Target, an SRPBCC domain-containing protein from Aquimarina: MDHSLKSERILTLRIDAKDLWKVLTESTYTKQYMFNCAVTSNWEAGDTIVWEGTYEGYEAFQKGKVIEIIPYEKIKYSTFDPNFGLEDIPKNYIHVSYLISSENDKTILKIINETFDGNYDRLHHINQGWEMVSDKIKKVVETL
Starting binder, an 83-residue minibinder: SKLETAEKILELAEEKYEEMENPKQKKRFEKSIKQLKELIEKLKESGDENDEEILRVIEAMLFFFNLPPEVFDLYKKFKEEIQ

This is the structural model for those sequences.
């Protein structure tokens, strides 16, 4: 039974999965595509994950937990922005999944965003943000 | 024109500002409106010097605030116009 709204993006990247993993998990790369946010986590299931930085004068902060991690294959984490104006309760968290697979000589990155509040406008806003993030991920990969 | 596109984005952003009820969010958003206004004035005077900074301010507005869908379309248009 699926209680969520989802949006999905698929990127085809000329990068191996090991280097893509670094792009997804290391702050030197996350700052380049996630609006100057560094990521802090031990990257184990159940551990906290925090995104924070300052972009164009805006202080960004999101917190959550690593839900599932399979090295070079999958990361799933929750995230919540306490400054967005929503209560800090489970249904207001976003789940983000990165799924990594191979296709010939390229790596496929599937990015899934899930929301649990039934709000289509909120998911649309999140999806627009991830369009910008995805374009920046492509640029980071192209410059490696 | 990139100037016309940026001016329309500012107009829509100002409309959103007037609708905002959360004082902290409203104060944060006012900062971006002020930045964009200043950059648009520079654009009128000097052309291309600030294109990337304008783009970054618009991206910040879209990422940190829930703007009308038309603003995202205008953002993509502006991005194309400055290339």
């Amino acid at each position: 039974m699926d209680h969520s709204l989802k949006s999905e993006r698929i990127l085809t990247l000329r990068i191996d999965a090991k280097d893509l993993w670094k792009v997804l998990t290391e702050s030197t790369y996350t700052k380049q595509y996630m609006f100057n946010c560094a990521v802090t986590s031990n990257w184990e299931a159940g551990d906290t994950i925090v995104w924070e930085g300052t972009y164009e004068g805006y202080e960004a902060f999101q917190k959550g937990k690593v839900i599932e991690i399979i090295p070079y294959e999958k990361i799933k984490y929750s995230t919540f922005d306490p400054n967005f104006g929503l209560e800090d309760i489970p249904k207001n968290y976003i789940h983000v999944s990165y799924l990594i697979s191979s296709e010939n000589d390229k790596t496929i990155l599937k990015i899934i965003n899930e929301t649990f509040d039934g709000n289509y406008d909120r998911l649309h806003h999140i999806n627009q943000g991830w369009e910008m993030v995805s374009d920046k991920i492509k640029k980071v990969v192209e410059t490696l | 024109s990139k100037l016309e596109t940026a001016e329309k984005i500012l107009e829509l952003a100002e409309e959103k500002y007037e609708e905002m009820e959360n004082p902290k969010q409203k104060k944060r958003f006012e900062k971006s409106i002020k930045q964009l206004k200043e950059l648009i004035e520079k654009l009128k005077e000097s052309g291309d010097e600030n294109d990337e900074e304008i783009l970054r301010v618009i991206e910040a507005m879209l990422f940190f605030f829930n703007l009308p869908p038309e603003v995202f379309d205008l953002y993509k248009k502006f991005k194309e116009e400055i290339q």

The binder's second, third and fourth helices, with the loop between the last two, covered a mixed surface on the target. Tyr55, Glu56, Tyr58 and Ala60 lay on one side of it, Phe35 and Met132 near the middle, and His125, Gln128, Glu131, Asp135 and Lys136 along a helical face. Asn83 and Phe84 sat at the edge. Every structure and every verdict on binding given here was computed; none was measured in an experiment.

## Position 66

The first mutant carried glutamate in place of Asn66, in the loop after helix 3, where the asparagine had rested against the target's His125. Predicted binding was stronger, and the mutant became the reference. Glu66 kept the same histidine contact. An acid may simply suit a histidine, which can carry positive charge, better than a neutral amide does.

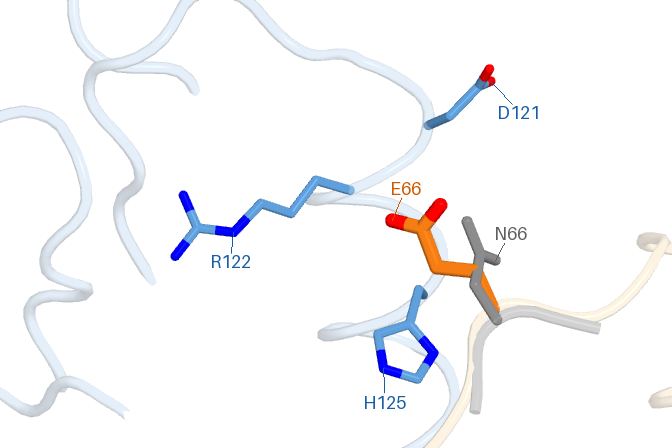
Glutamate in place of the binder's Asn66 (old side chain gray, new one orange), with the target's Asp121, Arg122 and His125 in blue. In every panel, a dashed line is a polar contact in that particular model; the discussion ignores those that don't recur across predictions.

## Positions 32 and 63

Two substitutions came together: glutamine in place of Ser32 on helix 2, and methionine in place of Phe63 on helix 3. Ser32 had hydrogen-bonded to the target's Tyr58 and lain against it; Phe63 had nestled among Phe35, Gly129 and Met132. The pair was predicted to strengthen binding, and both were carried forward. Gln32 now reached the backbone of Glu56. Met63 kept Phe35 and Gly129, lost Met132, and its backbone hydrogen-bonded to His125. Some contacts elsewhere were lost, and the gain can't be divided between the two.

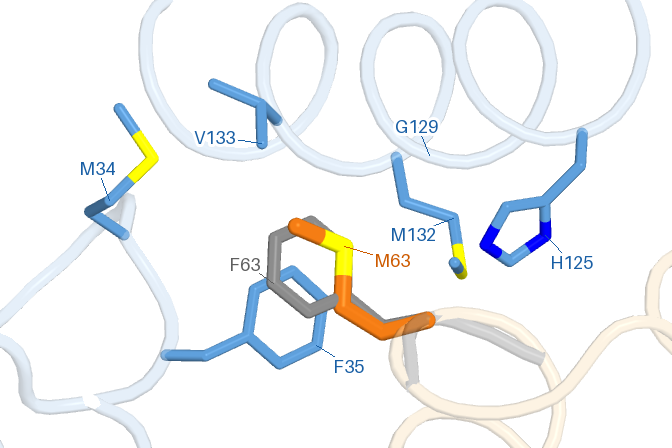
Methionine in place of Phe63, with the target's Met34, Phe35, His125, Gly129, Met132 and Val133.

## Positions 56, 64, 66 and 75

This mutant had asparagine in place of Arg56, methionine in place of Phe64, aspartate in place of Glu66 and leucine in place of Tyr75. In the reference, Arg56 formed a salt bridge with the target's Glu56, Phe64 lay against Tyr55, Tyr58 and Ala60, Glu66 met His125, and Tyr75 covered Met132. The mutant scored far below the reference, which stood. Asn56 could offer Tyr55 a hydrogen bond but Glu56 no opposite charge, a likely part of the loss. Met64 let go of Tyr55, Asp66 only grazed His125, and Leu75 still covered Met132.

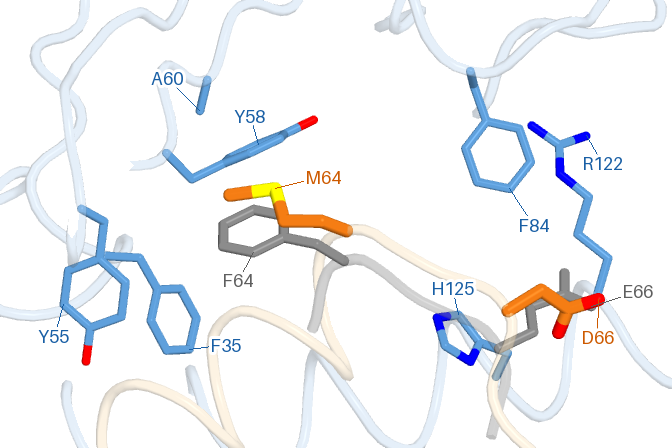
Methionine in place of Phe64 and aspartate in place of Glu66, with the target's Phe35, Tyr55, Tyr58, Ala60, Phe84, Arg122 and His125.

## Positions 59, 63, 66 and 72

Here glutamine stood in place of Glu59, tyrosine in place of Met63, aspartate in place of Glu66 and tyrosine in place of Phe72. Glu59 had been a hub, with a salt bridge to the target's Lys136, a hydrogen bond to Tyr55, and contact with Phe35 and Met132. Phe72, on helix 4, had lain across Gln128, Glu131 and Met132. Together the four were predicted to weaken binding severely, and none was kept. Gln59 still hydrogen-bonded to Tyr55 and Lys136, but without a charge it could no longer form the salt bridge, which may have contributed. Tyr72 gained a hydrogen bond to Glu131 and lost Met132.

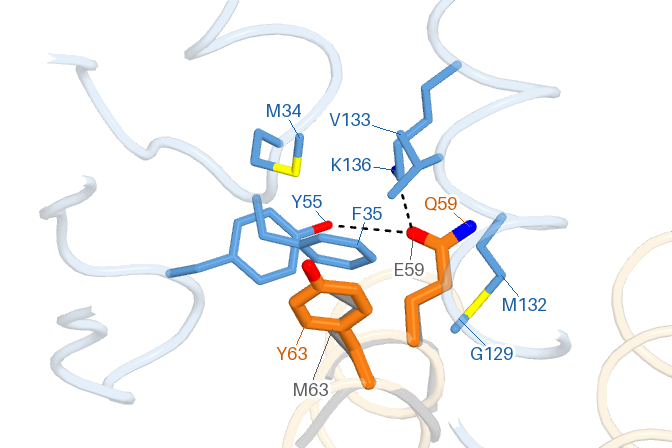
Tyrosine in place of Met63 and glutamine in place of Glu59, with the target's Met34, Phe35, Tyr55, Gly129, Met132, Val133 and Lys136.

## Positions 63 and 66

Phenylalanine in place of Met63 was paired with aspartate in place of Glu66. In the reference, Met63 touched the target's Phe35 and Gly129, and Glu66 touched His125. The pair was predicted to be deleterious, so the reference was unchanged. Phe63 actually spread further, onto Met132 and Val133, so its own contacts don't explain the result. Asp66 merely brushed His125 and Phe84; its shorter side chain may have cost something.

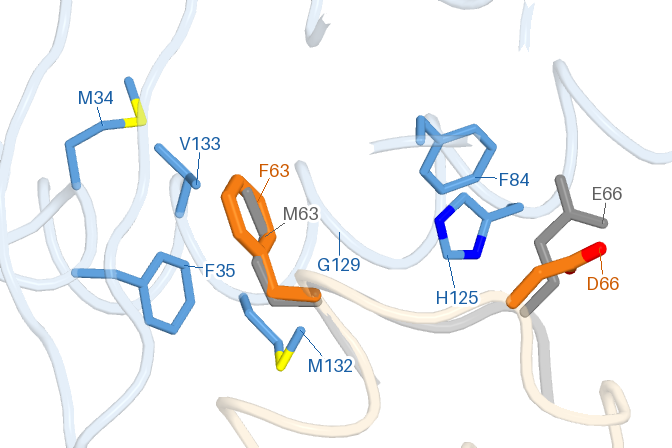
Phenylalanine in place of Met63 and aspartate in place of Glu66, with the target's Met34, Phe35, Phe84, His125, Gly129, Met132 and Val133.

## Positions 25, 62, 65 and 72

The next mutant combined histidine in place of Gln25, isoleucine in place of Leu62, tyrosine in place of Phe65 and proline in place of Phe72. Gln25 had only skimmed the target's Asn83 and Phe84, Leu62 had met Met132, and Phe65 had rested on Tyr58. Predicted binding was weaker, and the reference stood. His25 settled on Phe84, while Ile62 and Tyr65 kept their predecessors' contacts. Pro72, much smaller than phenylalanine, reached only Gln128, which is the likeliest weakness.

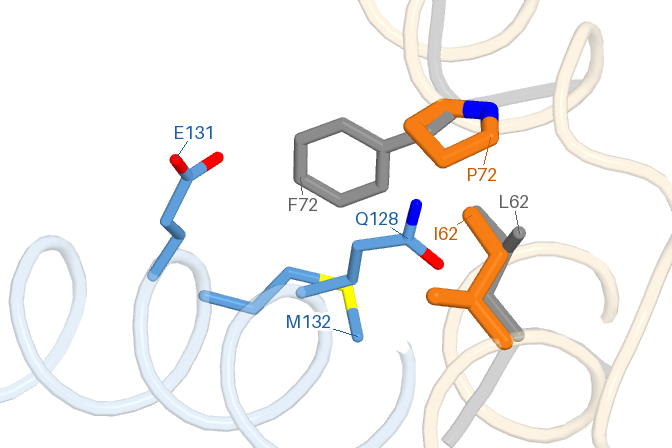
Proline in place of Phe72 and isoleucine in place of Leu62, with the target's Gln128, Glu131 and Met132.

## Position 65

Glutamine in place of Phe65 was tested alone, where the phenylalanine had lain against the target's Tyr58. The substitution was predicted to diminish binding and was dropped. Gln65 left Tyr58 and only skimmed His125. A polar, non-aromatic side chain probably makes a poorer partner for that tyrosine.

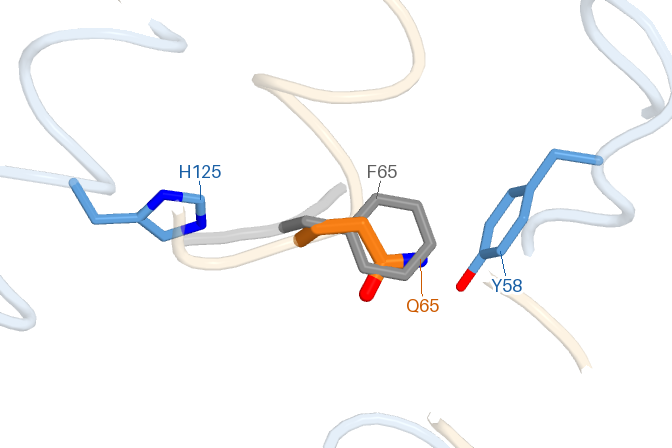
Glutamine in place of Phe65, with the target's Tyr58 and His125.

## Position 25

Isoleucine in place of Gln25, also alone, changed a residue that had lightly touched the target's Asn83 and Phe84. It was predicted to be neutral and was not carried forward. Ile25 made similarly slight contact, now including Gly85, which fits the small effect. The salt bridge from the binder's Lys76 to Glu131 disappeared from the model without an evident penalty.

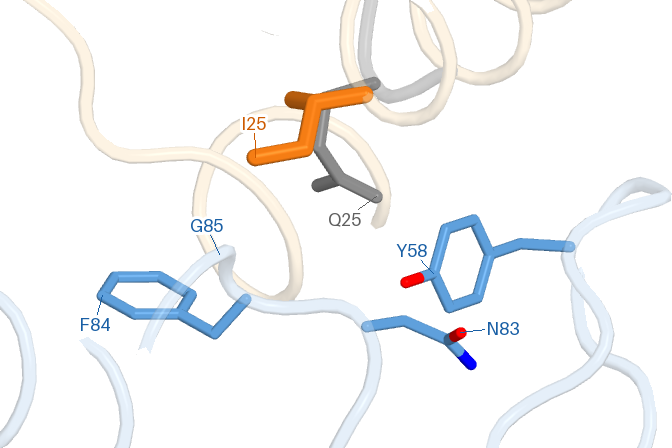
Isoleucine in place of Gln25, with the target's Tyr58, Asn83, Phe84 and Gly85.

## Positions 24, 25, 63 and 65

This mutant held arginine in place of Lys24, arginine in place of Gln25, glutamine in place of Met63 and tyrosine in place of Phe65. Lys24 and Gln25 had sat loosely at the target's Asn83 edge, Met63 against Phe35 and Gly129, and Phe65 on Tyr58. It scored level with the reference, which was retained. Arg25 gained a hydrogen bond to the backbone of Asn83 and contact with Phe84; Gln63 lost Gly129 but kept Phe35 and the backbone bond to His125. Tyr65 stayed on Tyr58, as another aromatic ring might. Gains and losses may have offset each other.

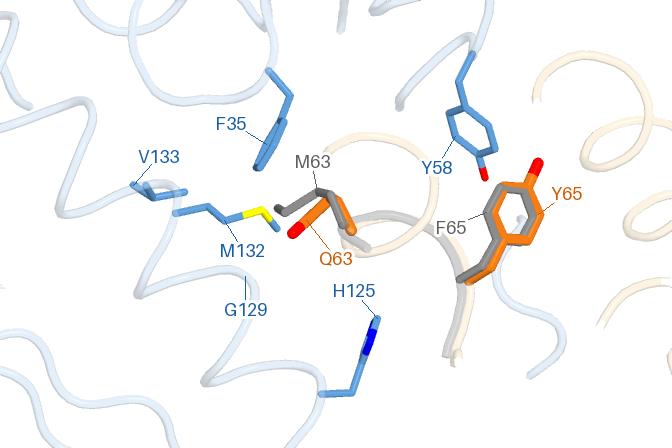
Glutamine in place of Met63 and tyrosine in place of Phe65, with the target's Phe35, Tyr58, His125, Gly129, Met132 and Val133.

## Positions 24, 72, 76 and 79

Tryptophan in place of Lys24 joined tyrosine in place of Phe72, arginine in place of Lys76 and arginine in place of Lys79. The two helix 4 lysines had formed salt bridges, Lys76 with the target's Glu131 and Lys79 with Asp135. The combination was predicted to weaken binding and was set aside. Trp24 lay against Asn83 and Arg79 preserved its salt bridge, but Arg76 found no stable partner and Tyr72 kept only Gln128. The lost contacts around Glu131 may account for the decline.

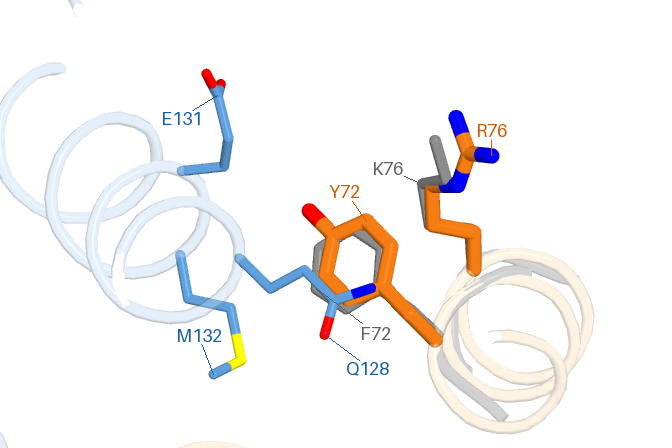
Tyrosine in place of Phe72 and arginine in place of Lys76, with the target's Gln128, Glu131 and Met132.

## Positions 28, 59, 60 and 75

Four substitutions arrived at once: methionine in place of Arg28, arginine in place of Glu59, phenylalanine in place of Ala60 and histidine in place of Tyr75. Arg28 had hydrogen-bonded to the target's Tyr58, Glu59 had paired with Lys136, Ala60 had lain against Tyr55, and Tyr75 had covered Met132. Predicted binding was far weaker, and the reference held. The model gave no reliable placement, so new contacts can't be described. Arg59 would bring positive charge towards Lys136, a plausible contributor.

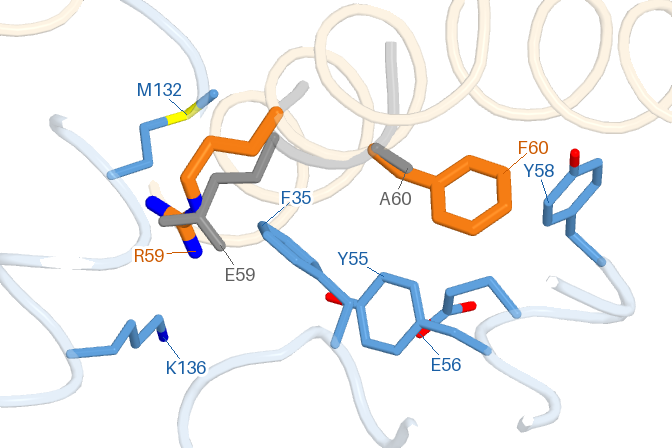
Arginine in place of Glu59 and phenylalanine in place of Ala60, with the target's Phe35, Tyr55, Glu56, Tyr58, Met132 and Lys136.

## Positions 35, 53, 64 and 69

The substitutions were methionine in place of Gln35, lysine in place of Glu53, tyrosine in place of Phe64 and aspartate in place of Pro69. Gln35 had just touched the target's Glu56, Glu53 had set like charge near it, Phe64 had covered Tyr55, Tyr58 and Ala60, and Pro69 had skimmed His124 and Gln128. This mutant scored above the reference and replaced it, with all four carried forward. Met35 and Lys53 now lay against Glu56, Tyr64 kept Tyr58 and Ala60, and Asp69 hydrogen-bonded to His124 and Gln128. Replacing repulsion at Glu56 with attraction probably helped, though no single substitution was isolated.

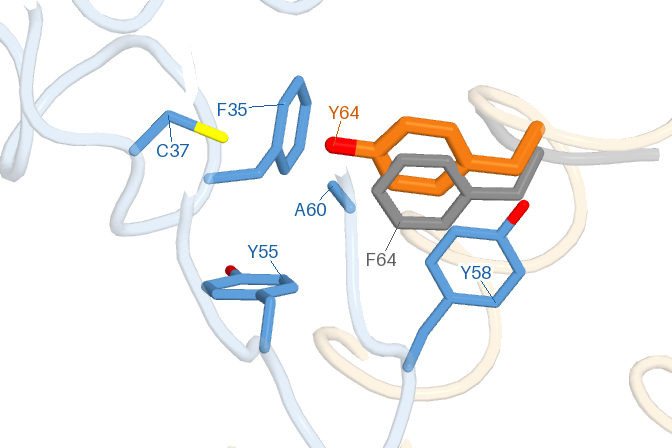
Tyrosine in place of Phe64, with the target's Phe35, Cys37, Tyr55, Tyr58 and Ala60.

## Positions 64 and 67

Phenylalanine in place of Tyr64 came with aspartate in place of Leu67. Tyr64 had touched the target's Tyr58 and Ala60, while Leu67, in the loop, had hydrogen-bonded to His125 through its backbone. The pair was predicted to be strongly deleterious, and neither was kept. Phe64 lost Ala60; Asp67 rested on His125 but lost the backbone bond. Arg28 and Phe65 also came away from Tyr58. Because phenylalanine had served at 64 in earlier references, Asp67 is the likelier culprit, though this was not tested separately.

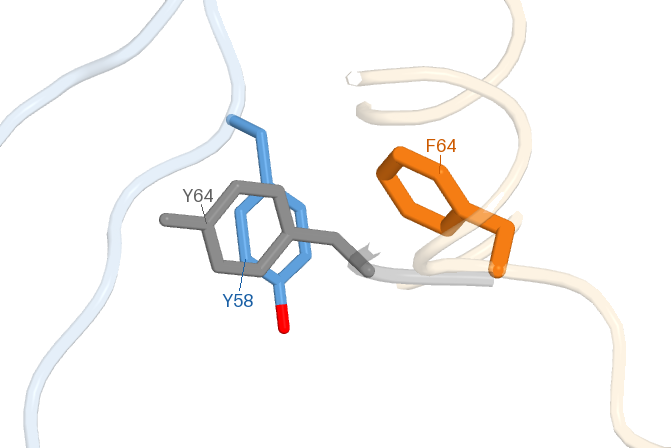
Phenylalanine in place of Tyr64, with the old binder laid onto the new pose and the target's Tyr58 shown.

## Positions 59, 64, 65 and 72

This mutant put methionine in place of Glu59, serine in place of Tyr64, leucine in place of Phe65 and lysine in place of Phe72. The old residues had held the target's Lys136 and Tyr55, Tyr58 and Ala60, Tyr58 again, and Gln128 with Glu131, respectively. It was predicted to weaken binding greatly, and the reference remained. No dependable pose emerged to show new contacts. Losing the acid opposite Lys136 and aromatic rings elsewhere offers a reasonable explanation for the whole set.

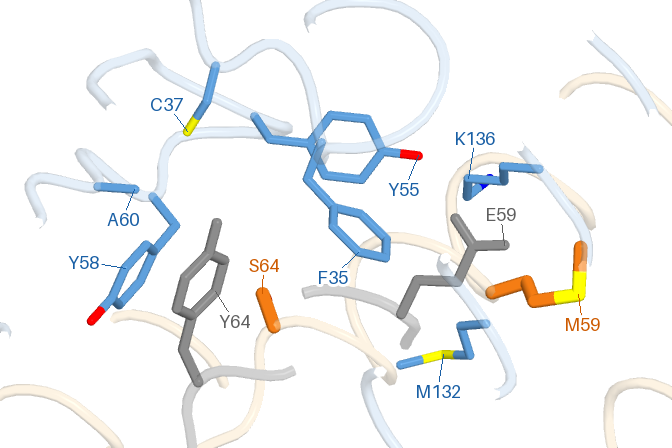
Serine in place of Tyr64 and methionine in place of Glu59, laid onto the earlier design's pose, with the target's Phe35, Cys37, Tyr55, Tyr58, Ala60, Met132 and Lys136.

## Positions 65 and 72

Glutamine in place of Phe65 was combined with leucine in place of Phe72. The first phenylalanine had rested on the target's Tyr58, the second on Gln128 and Glu131. The mutant scored below the reference and was not adopted. Gln65 just grazed Tyr58, and Leu72 kept Gln128 alone. New polar contacts from Gln25 to Tyr58 and Arg28 to Asp81 evidently didn't compensate, while Lys79 lost Asp135. Two smaller or more polar side chains probably covered the surface less well.

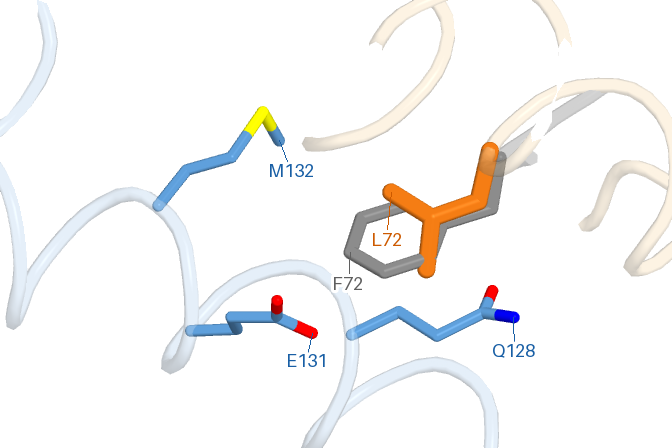
Leucine in place of Phe72, with the target's Gln128, Glu131 and Met132.

## Position 75

Aspartate in place of Tyr75 was a lone substitution on helix 4, where the tyrosine had lain against the target's Met132. Binding was predicted to be far weaker, and the reference was kept. No trustworthy pose was available for the mutant. A small charged group is likely a poor substitute for a large aromatic one beside nonpolar methionine.

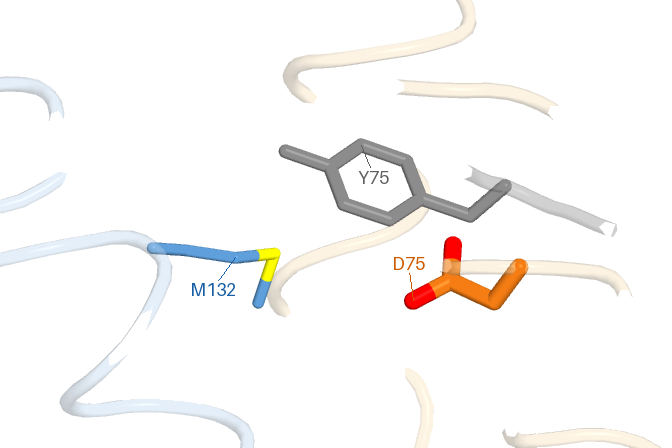
Aspartate in place of Tyr75, laid onto the earlier design's pose, with the target's Met132.

## The best design and what this target wants

The best design was the mutant with Met35, Lys53, Tyr64 and Asp69, which also carried Glu66, Gln32 and Met63 from before. Its predicted binding was far stronger than the starting design's.

Best binder: SKLETAEKILELAEEKYEEMENPKQKKRFEKQIKMLKELIEKLKESGDENDEKILRVIEAMLMYFELPDEVFDLYKKFKEEIQ

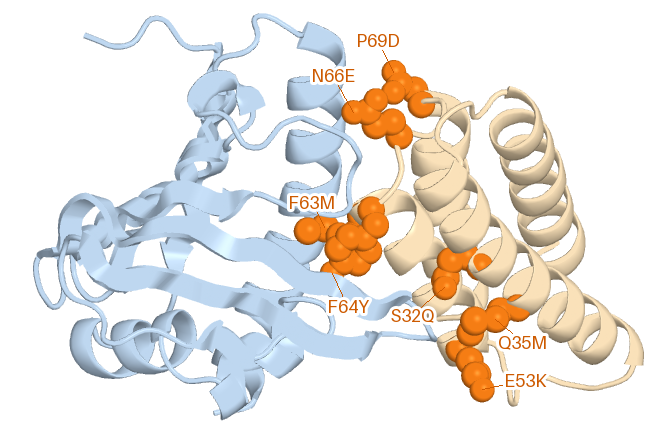
The whole final complex, with the target pale blue, the binder pale orange, and the side chains that differ from the start as orange spheres.

The predictions favor a large aromatic at binder position 75 against the target's Met132: aspartate alone was severely penalized there, and leucine and histidine appeared only in failing combinations. Position 65 wants an aromatic ring over Tyr58; glutamine alone weakened predicted binding, while tyrosine kept the contact. Phenylalanine is the safest choice at 72, since every replacement came in a weaker mutant, though never alone. Position 64 accepted phenylalanine or tyrosine.

Charge should complement the target. Glutamate at 59 faces Lys136, and its replacements all fell in much weaker combinations. Arginine at 56 and lysine at 53 suit Glu56, and a basic residue at 79 can pair with Asp135. At 66, glutamate helped on its own; aspartate repeatedly lost most of the His125 contact, always alongside other changes. Aspartate at 69 is promising but untested alone, and aspartate at 67 looks risky. Methionine at 63 is a sound default, with glutamine apparently tolerated. Position 25, at the edge, offers freedom: isoleucine alone made no real difference. Above all, the predictions advise against putting small or mismatched charged side chains where aromatic rings cover Tyr58 and Met132, or removing the acid opposite Lys136.